The nanobody studied here covers a stretch of β-strands and adjoining loops on a T9SS type A sorting domain-containing protein from Profundicola chukchiensis, a surface where hydrophobic side chains lie among charged ones. All structures and changes in binding are computed predictions, not measurements.

Target sequence: MIFSIGLANANLPMDDIDLTKVAVVDTKEKVVLYPNPATTTSEIKVISDKSRIVEVSVYSLLGNKLFERAYSGDDKTIQLNVQNYKKGKYLVKIIFSDGTSEVKALIKQ

Starting nanobody: QVQLQESGGGLVQPGGSLRLSCAASGSPFSDYVVGWYRQPPGKQREWVATITIGGSAFYADSVKGRFAISRDNAKNTVYLQMNDLKPEDTAVYYCNAMRGFRNSWGQGTQVTVSS

Predicted complex (target, then binder):
């Protein structure tokens, strides 16, 4: 399933409006999150050679922010320490240098 | 919630320069990844430039070497210096601020490059 564009931005510069048209299967993933499910750590790895991470945040499904950090765009891997998270599902929001973003589901076991 | 207002647009001849400003209120701009986007007549909005929270700058290929993004956190303002303007740069220019799921847009400023 290719969904990385529409989830990231509810309103605009992205393809949220274009997702209502749905004709476009648009996107290869720019990052992977592994291990997932995770017990103590997970890692965001950049898998697209042109993608640069400039911000990462993690939220519970209730909207609580558990992590937020800015990056220069030079990191190809980012470690997430999830040891103290409650078991469950979390949203990992990644912002890239070209103004695009992705949302990944993180499962904590 | 951050609120954004662009200014500095106008009519300019090819080869000319303009500096756009994006002034923020309601929150410190220093906490946001800030981008400039443009919407040419009859086309979809496209990315132009980004400045990170730490001050690193990134550019679309079409504007590299001609445009420079900068931020002045003390004035809560981000700038886009546009040099060597071409008719293809004609667009409404928008400022955007992002952090996590927060995503705010200005109302836009018109730039017209024409003889």
């Amino acid at each position: 399933m290719i969904f990385s564009i529409g989830l990231a931005n509810a309103n605009l510069p992205m393809d949220d409006i274009d997702l209502t048209k749905v004709a476009v299967v648009d996107t290869k993933e720019k990052v992977v999150l592994y291990p997932n499910p995770a017990t103590t750590t997970s890692e965001i790895k950049v898998i697209s050679d042109k993608s640069r991470i400039v911000e990462v945040s993690v939220y519970s499904l209730l909207g609580n922010k558990l992590f937020e950090r800015a990056y220069s765009g030079d990191d190809k891997t980012i470690q997430l320490n999830v040891q103290n998270y409650k078991k469950g599902k979390y949203l990992v929001k990644i912002i890239f240098s070209d103004g695009t973003s992705e949302v990944k589901a993180l499962i904590k076991q | 919630q951050v609120q954004l207002q662009e200014s500095g647009g106008g009519l300019v001849q090819p080869g000319g320069s303009l500096r756009l400003s994006c002034a923020a209120s309601g929150s410190p701009f220093s906490d946001y990844v800030v981008g400039w986007y443009r919407q040419p007549p009859g086309k979809q909005r496209e990315w132009v430039a980004t400045i990170t929270i730490g001050g690193s700058a990134f550019y679309a290929d079409s504007v590299k070497g001609r445009f420079a993004i900068s931020r002045d956190n003390a004035k809560n303002t981000v700038y886009l210096q546009m040099n060597d303007l071409k008719p293809e740069d004609t667009a409404v220019y928008y400022c955007n601020a992002m952090r996590g799921f927060r995503n705010s847009w200005g109302q836009g400023t018109q730039v017209t490059v024409s003889s």

Residues are numbered sequentially along each chain, without an antibody numbering scheme. Swaps are always in the binder, and each trial starts from the parent, the best design so far.

Trial 1. Binder Ser56, in CDR2, only grazes target Ser72. Could Ser56Ala boost affinity for the target?

Result: No, predicted binding stays about level, and the parent is kept. The pose shifts, but alanine grazes the same serine, suggesting that the hydroxyl contributes little.

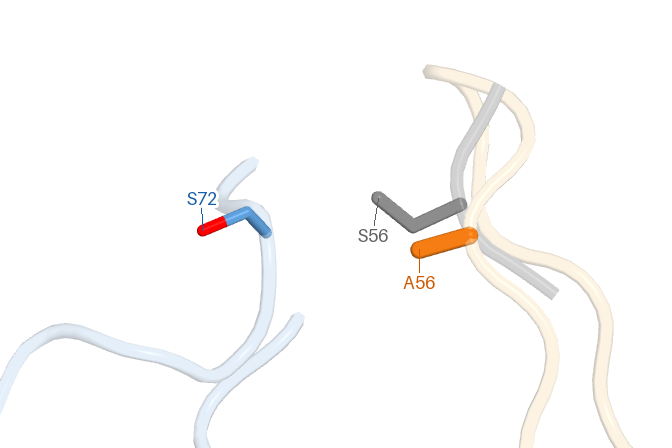
Ser56Ala beside target Ser72, with the old side chain gray, the new one orange and the target blue. Only one of the repeated predictions is pictured each time, with dashes for its possible hydrogen bonds; only those that persist from model to model count as bonds in the text.

Trial 2. Met98, in the binder's CDR3, rests against target Ile95 and Gly99. Which direction does binding move with Met98Ile?

Result: Sharply downward, in the prediction. Isoleucine keeps the contact with target Ile95 but loses Gly99. A shorter side chain that branches near the backbone probably cannot reach across both.

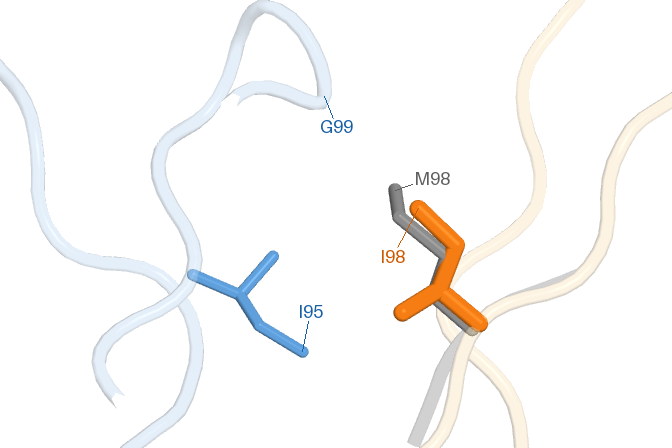
Met98Ile with target Ile95 and Gly99.

Trial 3. Binder Thr50, in CDR2, sits against Ser97 in a target loop and hydrogen-bonds to its backbone. Is the Thr50Lys variant a tighter or a looser binder than the parent?

Result: Far looser, by prediction, with no reliable placement on the target. Lysine is probably too long for a site where a small hydroxyl meets the backbone at close range.

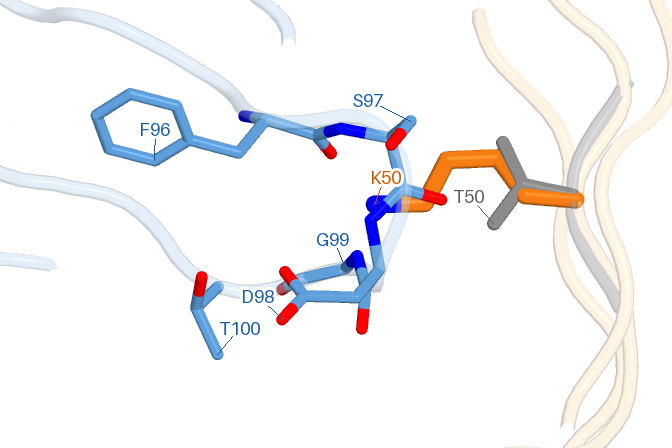
Thr50Lys overlaid on the parent's pose, near target Ser97, Asp98 and Gly99.

Trial 4. Binder Ile53 in CDR2 touches target Ala70. In CDR3, Arg99 forms a salt bridge with target Glu68, while Arg102 has no steady partner. Is Ile53Leu/Arg99Phe/Arg102Lys an upgrade over the parent?

Result: No, it is a large predicted downgrade, and no dependable pose emerges. Losing the salt bridge is a plausible cause, though the three swaps cannot be separated.

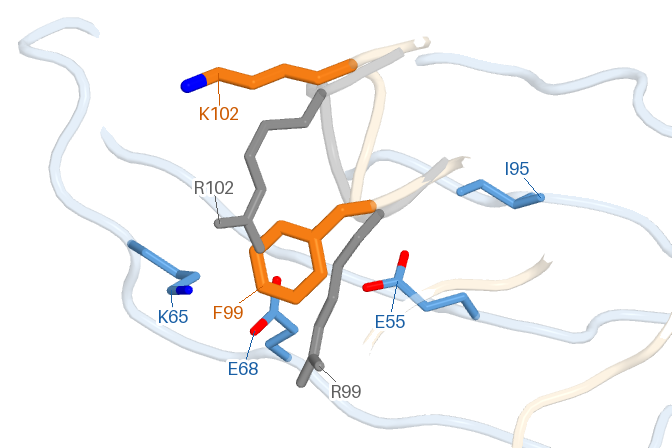
Arg99Phe and Arg102Lys overlaid on the parent's pose, near target Glu55, Lys65 and Glu68.

Trial 5. The backbone of binder Gly100, in CDR3, hydrogen-bonds to target Glu55 and Lys93. Is Gly100Tyr a neutral change for binding?

Result: No, it is predicted to be highly detrimental, leaving the binder's position uncertain. Having no side chain probably lets glycine bring its backbone close to the target's strands, an approach that a bulky ring would obstruct.

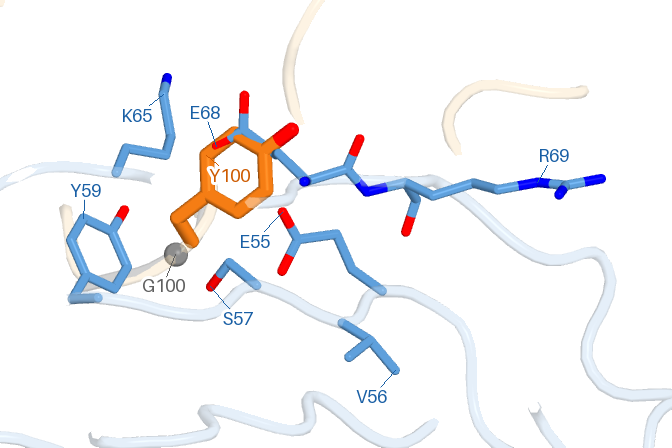
Gly100Tyr overlaid on the parent's pose, near target Glu55, Ser57 and Tyr59.

Trial 6. Binder Thr50 holds its hydrogen bond to the backbone of target Ser97. Is the Thr50His variant a stronger binder than the parent?

Result: No, it is modelled as much weaker and cannot be placed with confidence. Histidine can form hydrogen bonds, but like lysine it is larger than threonine, which suggests that size and geometry matter here.

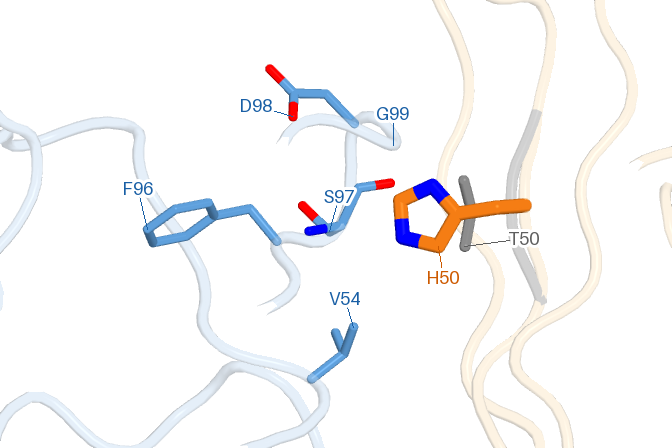
Thr50His overlaid on the parent's pose, near target Val54, Ser97 and Asp98.

Trial 7. In the binder's CDR3, Arg99 pairs with target Glu68, Phe101 lies against target Tyr59, Lys93 and Val103, and Asn103 makes no lasting contact. Could Arg99Lys/Phe101Trp/Asn103Ser boost affinity?

Result: No, it is expected to reduce binding. In a shifted pose, lysine still touches target Glu68 but loses the salt bridge and lies near the target's positive Lys65. Tryptophan keeps the old ring's contacts and adds target Leu91, while serine stays unengaged. The poorer charge pairing may outweigh the added packing, although no swap is tested alone.

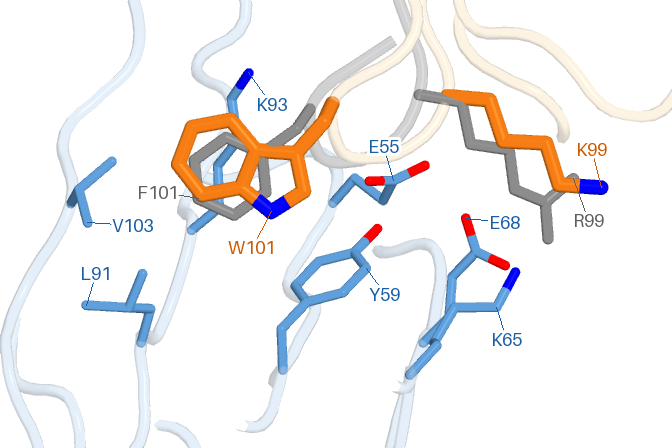
Phe101Trp and Arg99Lys with target Tyr59, Lys65, Glu68 and Leu91.

Trial 8. Binder Arg102 sits in CDR3 without a steady hold on the target. Which direction does binding move with Arg102Gly?

Result: Upward, in the prediction, and this variant becomes the parent. Glycine has no steady partner either, so contacts do not explain the gain. It may let the loop bend more comfortably, or help by removing positive charge near target Lys65.

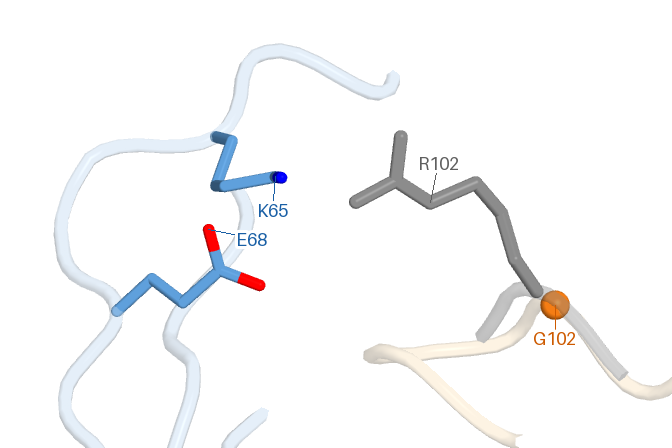
Arg102Gly with target Lys65 and Glu68.

Trial 9. Binder Ser56 brushes target Ser72, binder Met98 spans target Ile95 and Gly99, and binder Arg99 bridges to target Glu68, close to Lys65. Is Ser56Glu/Met98Asp/Arg99Lys tighter or looser than the new parent?

Result: Much looser, as computed, with no trustworthy pose. Aspartate would put a charge against the target's hydrophobic Ile95, and lysine may again miss the salt bridge, but the blame cannot be apportioned.

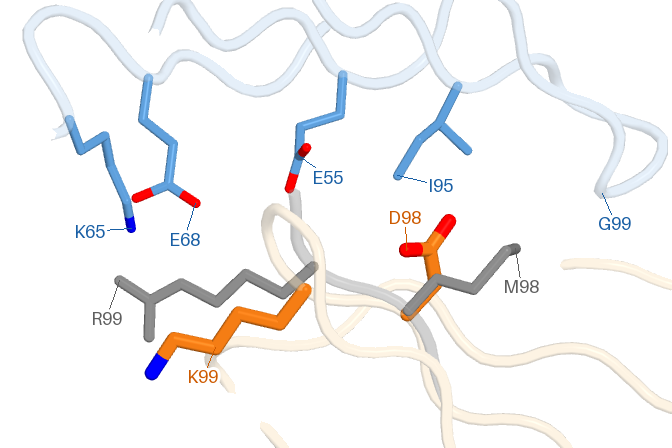
Arg99Lys and Met98Asp overlaid on the parent's pose, near target Glu68, Ile95 and Gly99.

Trial 10. In the binder's CDR2, Thr52 leans on target Val54 and Ser56 skims target Ser72. Binder Gly100 bonds through its backbone to target Glu55 and Lys93. Is Thr52Leu/Ser56Leu/Gly100Asp an upgrade?

Result: No, it is a steep predicted downgrade. The binder docks differently, with its Leu52 on target Gly63 and Leu91, and its Leu56 on target Tyr59. The aspartate touches target Gly88 and hydrogen-bonds to the backbone of target Lys89. Losing the glycine may be what dislodges the original pose, in keeping with trial 5, though the leucines could contribute.

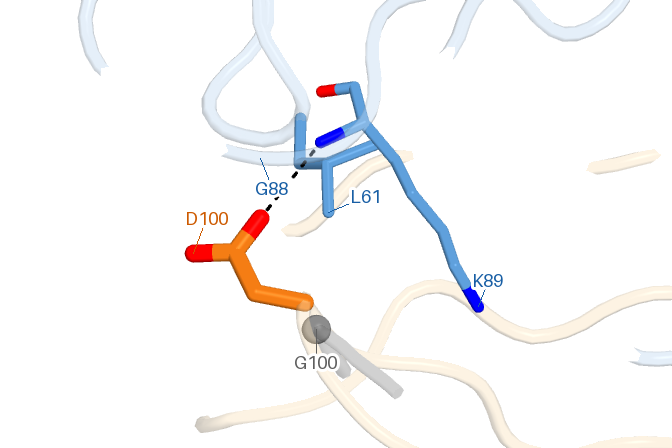
Gly100Asp near target Leu61, Gly88 and Lys89, with the parent overlaid on the variant's pose.

Trial 11. Binder Met98 lies across target Ile95 and Gly99. Is Met98Gln a neutral change?

Result: Yes, it is about neutral for predicted binding, so the parent keeps methionine. Glutamine rests on target Ile95 and hydrogen-bonds to the backbone of Gly99. Unlike isoleucine it resembles methionine in reach, and the new bond may just repay the cost of taking an amide out of water.

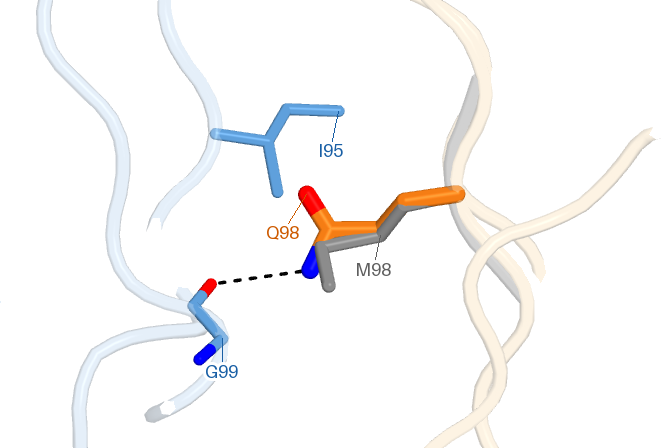
Met98Gln near target Ile95 and Gly99, with the parent overlaid on the variant's pose.

Trial 12. In the binder's CDR2, Ile53 touches target Ala70, and Phe58 lies against target Arg52 and Ser97. Binder Met98 covers target Ile95 and Gly99. Is Ile53Val/Phe58Tyr/Met98Gln a stronger binder than the parent?

Result: Yes, it is predicted to be stronger, and all three swaps are carried forward. Valine keeps the contact with target Ala70. Tyrosine preserves the ring's packing and adds a hydrogen bond to the backbone of target Ser72, while glutamine again meets target Ile95 and bonds to the backbone of Gly99. Adding two bonds with little change in shape may explain the gain, but no single swap can claim it, and glutamine alone is neutral.

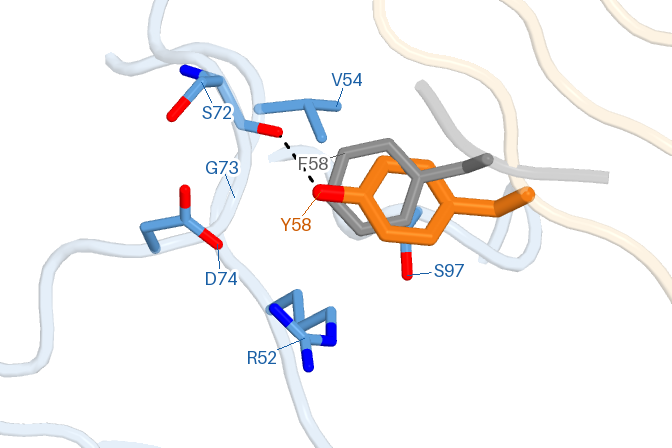
Phe58Tyr with target Arg52, Ser72 and Ser97.

Trial 13. Binder Thr50 and Tyr58 bond to the target backbone at Ser97 and Ser72 respectively, and binder Arg99 pairs with target Glu68. Could Thr50Ile/Tyr58Glu/Arg99Leu boost affinity?

Result: No, modelled binding falls steeply. In a different pose, isoleucine meets target Val54 and Glu55, glutamate lies along target Ala70, Tyr71 and Ser72, and leucine scarcely reaches target Lys93. Removing three polar anchors together probably leaves too little to hold the original orientation.

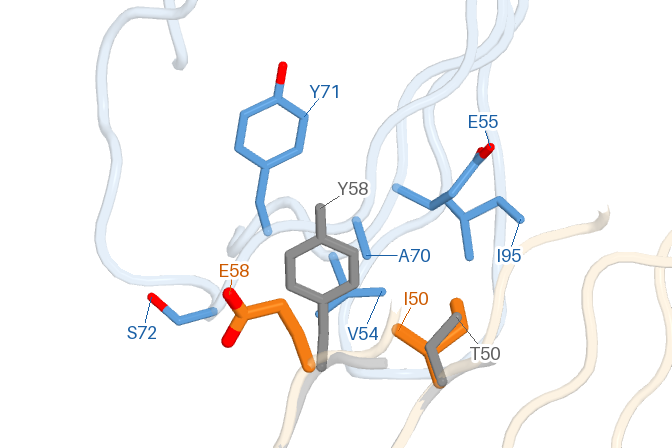
Tyr58Glu and Thr50Ile near target Val54, Glu55 and Tyr71, with the parent overlaid on the variant's pose.

Trial 14. Binder Arg99 lies against target Glu68 and forms a salt bridge with it, despite the nearby target Lys65. Which direction does binding move with Arg99Pro?

Result: Far downward, by prediction, and no convincing complex forms. Proline removes the charge and also constrains the backbone next to binder Gly100, so either effect could be responsible.

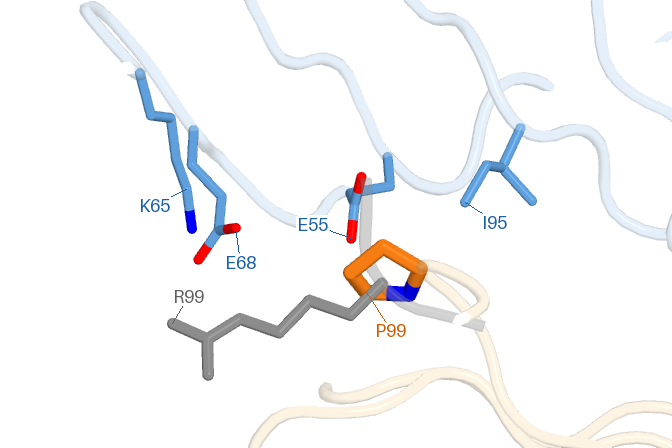
Arg99Pro overlaid on the parent's pose, near target Glu55, Lys65 and Glu68.

Trial 15. Binder Phe29 and Asp31, in CDR1, have no persistent target contacts. Binder Tyr58 touches target Arg52 and Ser97 and bonds to Ser72. Is Phe29Leu/Asp31Gly/Tyr58Phe tighter or looser than the parent?

Result: Neither; predicted affinity roughly matches the parent, which is retained. The CDR1 positions stay unengaged, and phenylalanine keeps the packing without the hydrogen bond. The ring therefore seems to matter more than its hydroxyl, unless the CDR1 swaps mask a loss.

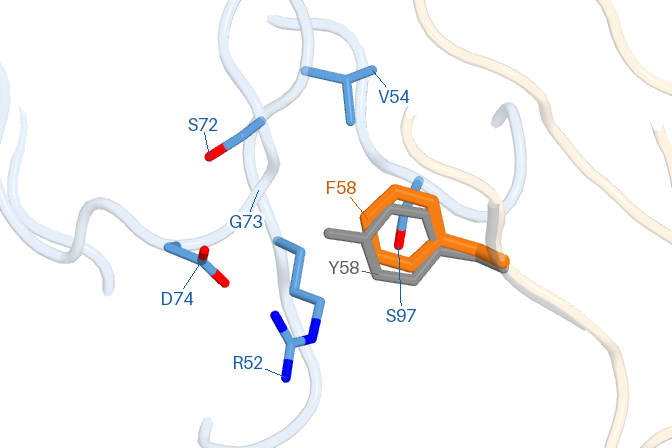
Tyr58Phe with target Arg52, Ser72 and Ser97.

Trial 16. Binder Tyr58 sets its ring against target Arg52 and Ser97 while bonding to the backbone of Ser72. Is Tyr58Ser an upgrade?

Result: No, it is a severe computed downgrade. The binder adopts another pose, where serine touches target Ala70 and Tyr71 and hydrogen-bonds to the latter's backbone. A small hydroxyl side chain apparently cannot replace the broad surface that the ring offers the target's loops.

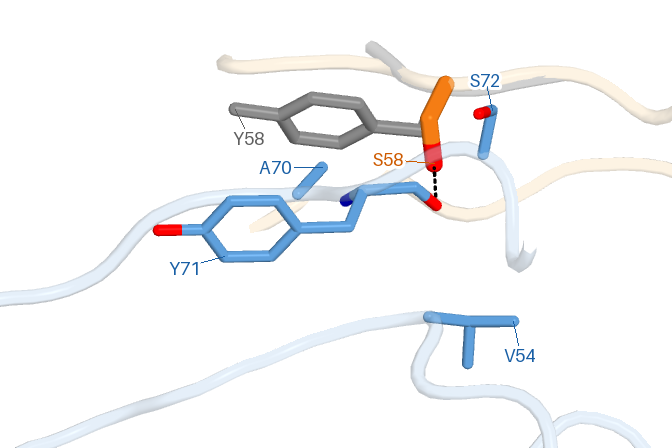
Tyr58Ser near target Ala70 and Tyr71, with the parent overlaid on the variant's pose.

Trial 17. Binder Val33, in CDR1, contacts target Val54. Binder Ser56 grazes target Ser72, and binder Tyr58 engages target Arg52, Ser72 and Ser97. Is Val33Thr/Ser56Met/Tyr58Trp a stronger binder than the parent?

Result: No, it is predicted to be far weaker, with no well-defined pose. Tryptophan may be too large for the ring's site, threonine adds polarity to a hydrophobic contact, and methionine adds bulk. Any of these could be the cause.

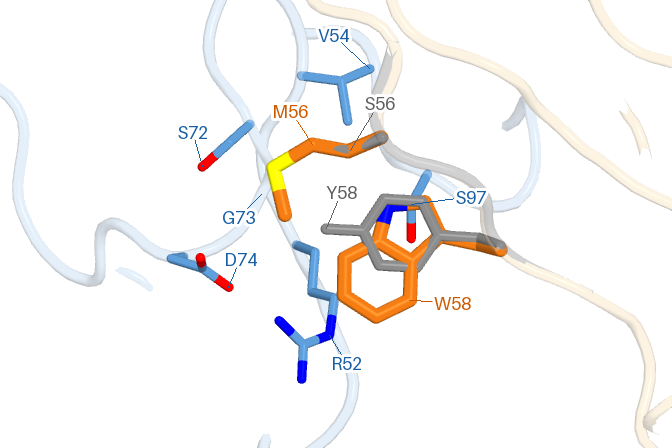
Tyr58Trp and Ser56Met overlaid on the parent's pose, near target Arg52, Ser72 and Ser97.

Trial 18. Binder Tyr58 bonds to target Ser72, binder Gln98 engages target Ile95 and Gly99, and binder Arg99 pairs with target Glu68. Is Tyr58Phe/Gln98Arg/Arg99Ile a neutral change?

Result: No, it is very detrimental to modelled binding, and the docking is uncertain. Since phenylalanine is tolerated in trial 15, suspicion falls on the CDR3 swaps, which would crowd target Ile95 with a charged group and remove the salt bridge.

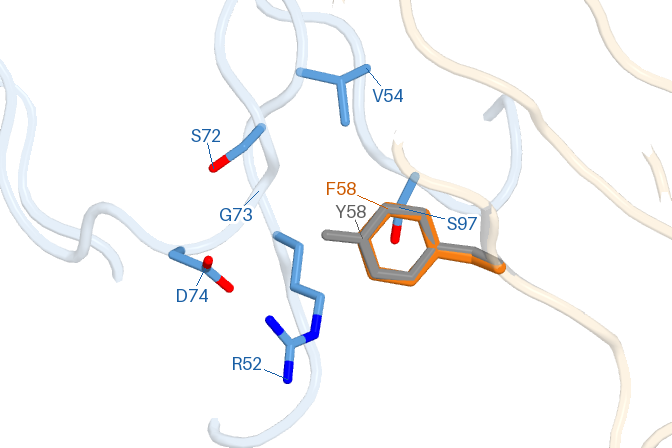
Tyr58Phe overlaid on the parent's pose, near target Arg52, Ser72 and Ser97.

Trial 19. Binder Ser56 skims target Ser72, the ring of binder Tyr58 rests on target Arg52 and Ser97, and binder Arg99 bridges to target Glu68. Could Ser56Lys/Tyr58Val/Arg99Glu boost affinity?

Result: No, it is expected to reduce binding greatly. The binder sits differently, with valine on target Ala70 and Tyr71, lysine just reaching target Ala70, and glutamate brushing target Lys93. Loss of the ring and repulsion from target Glu68 probably both disfavor the parent's pose.

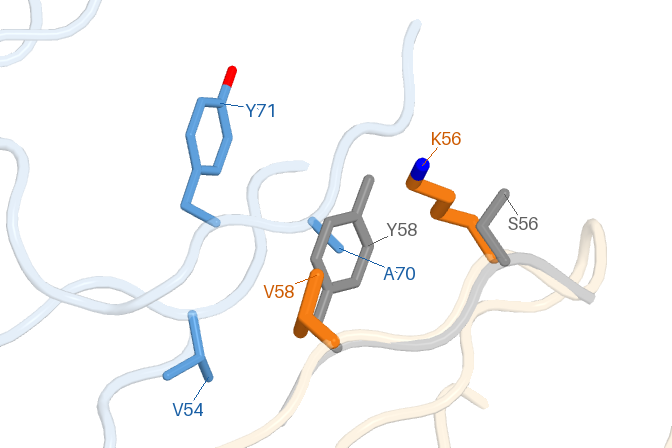
Tyr58Val and Ser56Lys near target Ala70 and Tyr71, with the parent overlaid on the variant's pose.

The best design overall comes from trial 12 and carries Ile53Val/Phe58Tyr/Met98Gln/Arg102Gly. It is predicted to bind far better than the starting nanobody, and its interface is modelled with confidence.

Final nanobody: QVQLQESGGGLVQPGGSLRLSCAASGSPFSDYVVGWYRQPPGKQREWVATITVGGSAYYADSVKGRFAISRDNAKNTVYLQMNDLKPEDTAVYYCNAQRGFGNSWGQGTQVTVSS

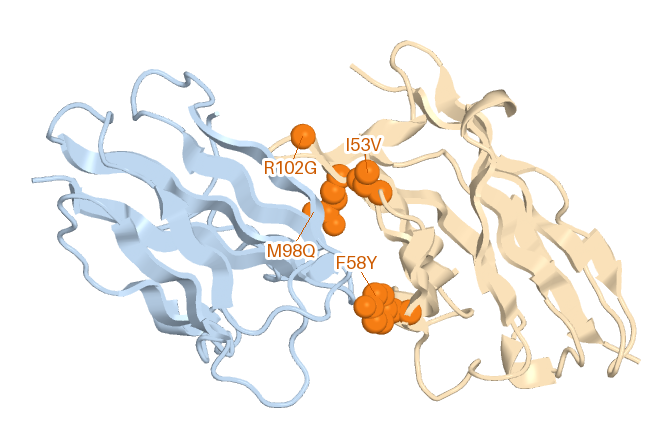
The final complex, with the target pale blue, the binder pale orange and the side chains that differ from the start as orange spheres.

For this target, the predictions favor an interface carried by the binder's CDR2 and CDR3. In CDR2, they favor a small threonine at position 50, bonded to the backbone of target Ser97, and a tyrosine or phenylalanine ring at 58, against target Arg52 and Ser97. Supporting contacts come from binder Val33 and Thr52 on target Val54, binder Val53 on target Ala70, and the binder's framework Trp47 on target Asp98, though none is tested alone.

In CDR3, they favor glutamine or methionine at 98 to reach both target Ile95 and Gly99, arginine at 99 to pair with target Glu68, and glycine at 100 to bring the backbone up to target Glu55 and Lys93. Binder Phe101 covers target Tyr59, Leu91, Lys93 and Val103. At binder position 102, glycine is preferred to arginine even without a steady contact.

The predictions disfavor larger side chains at binder positions 50 and 100, isoleucine at 98 and loss of the ring at 58. Every variant that replaces binder Arg99 also fares worse, although only proline is tried alone. Overall, they favor keeping these anchors in place and making conservative swaps at the contact surface.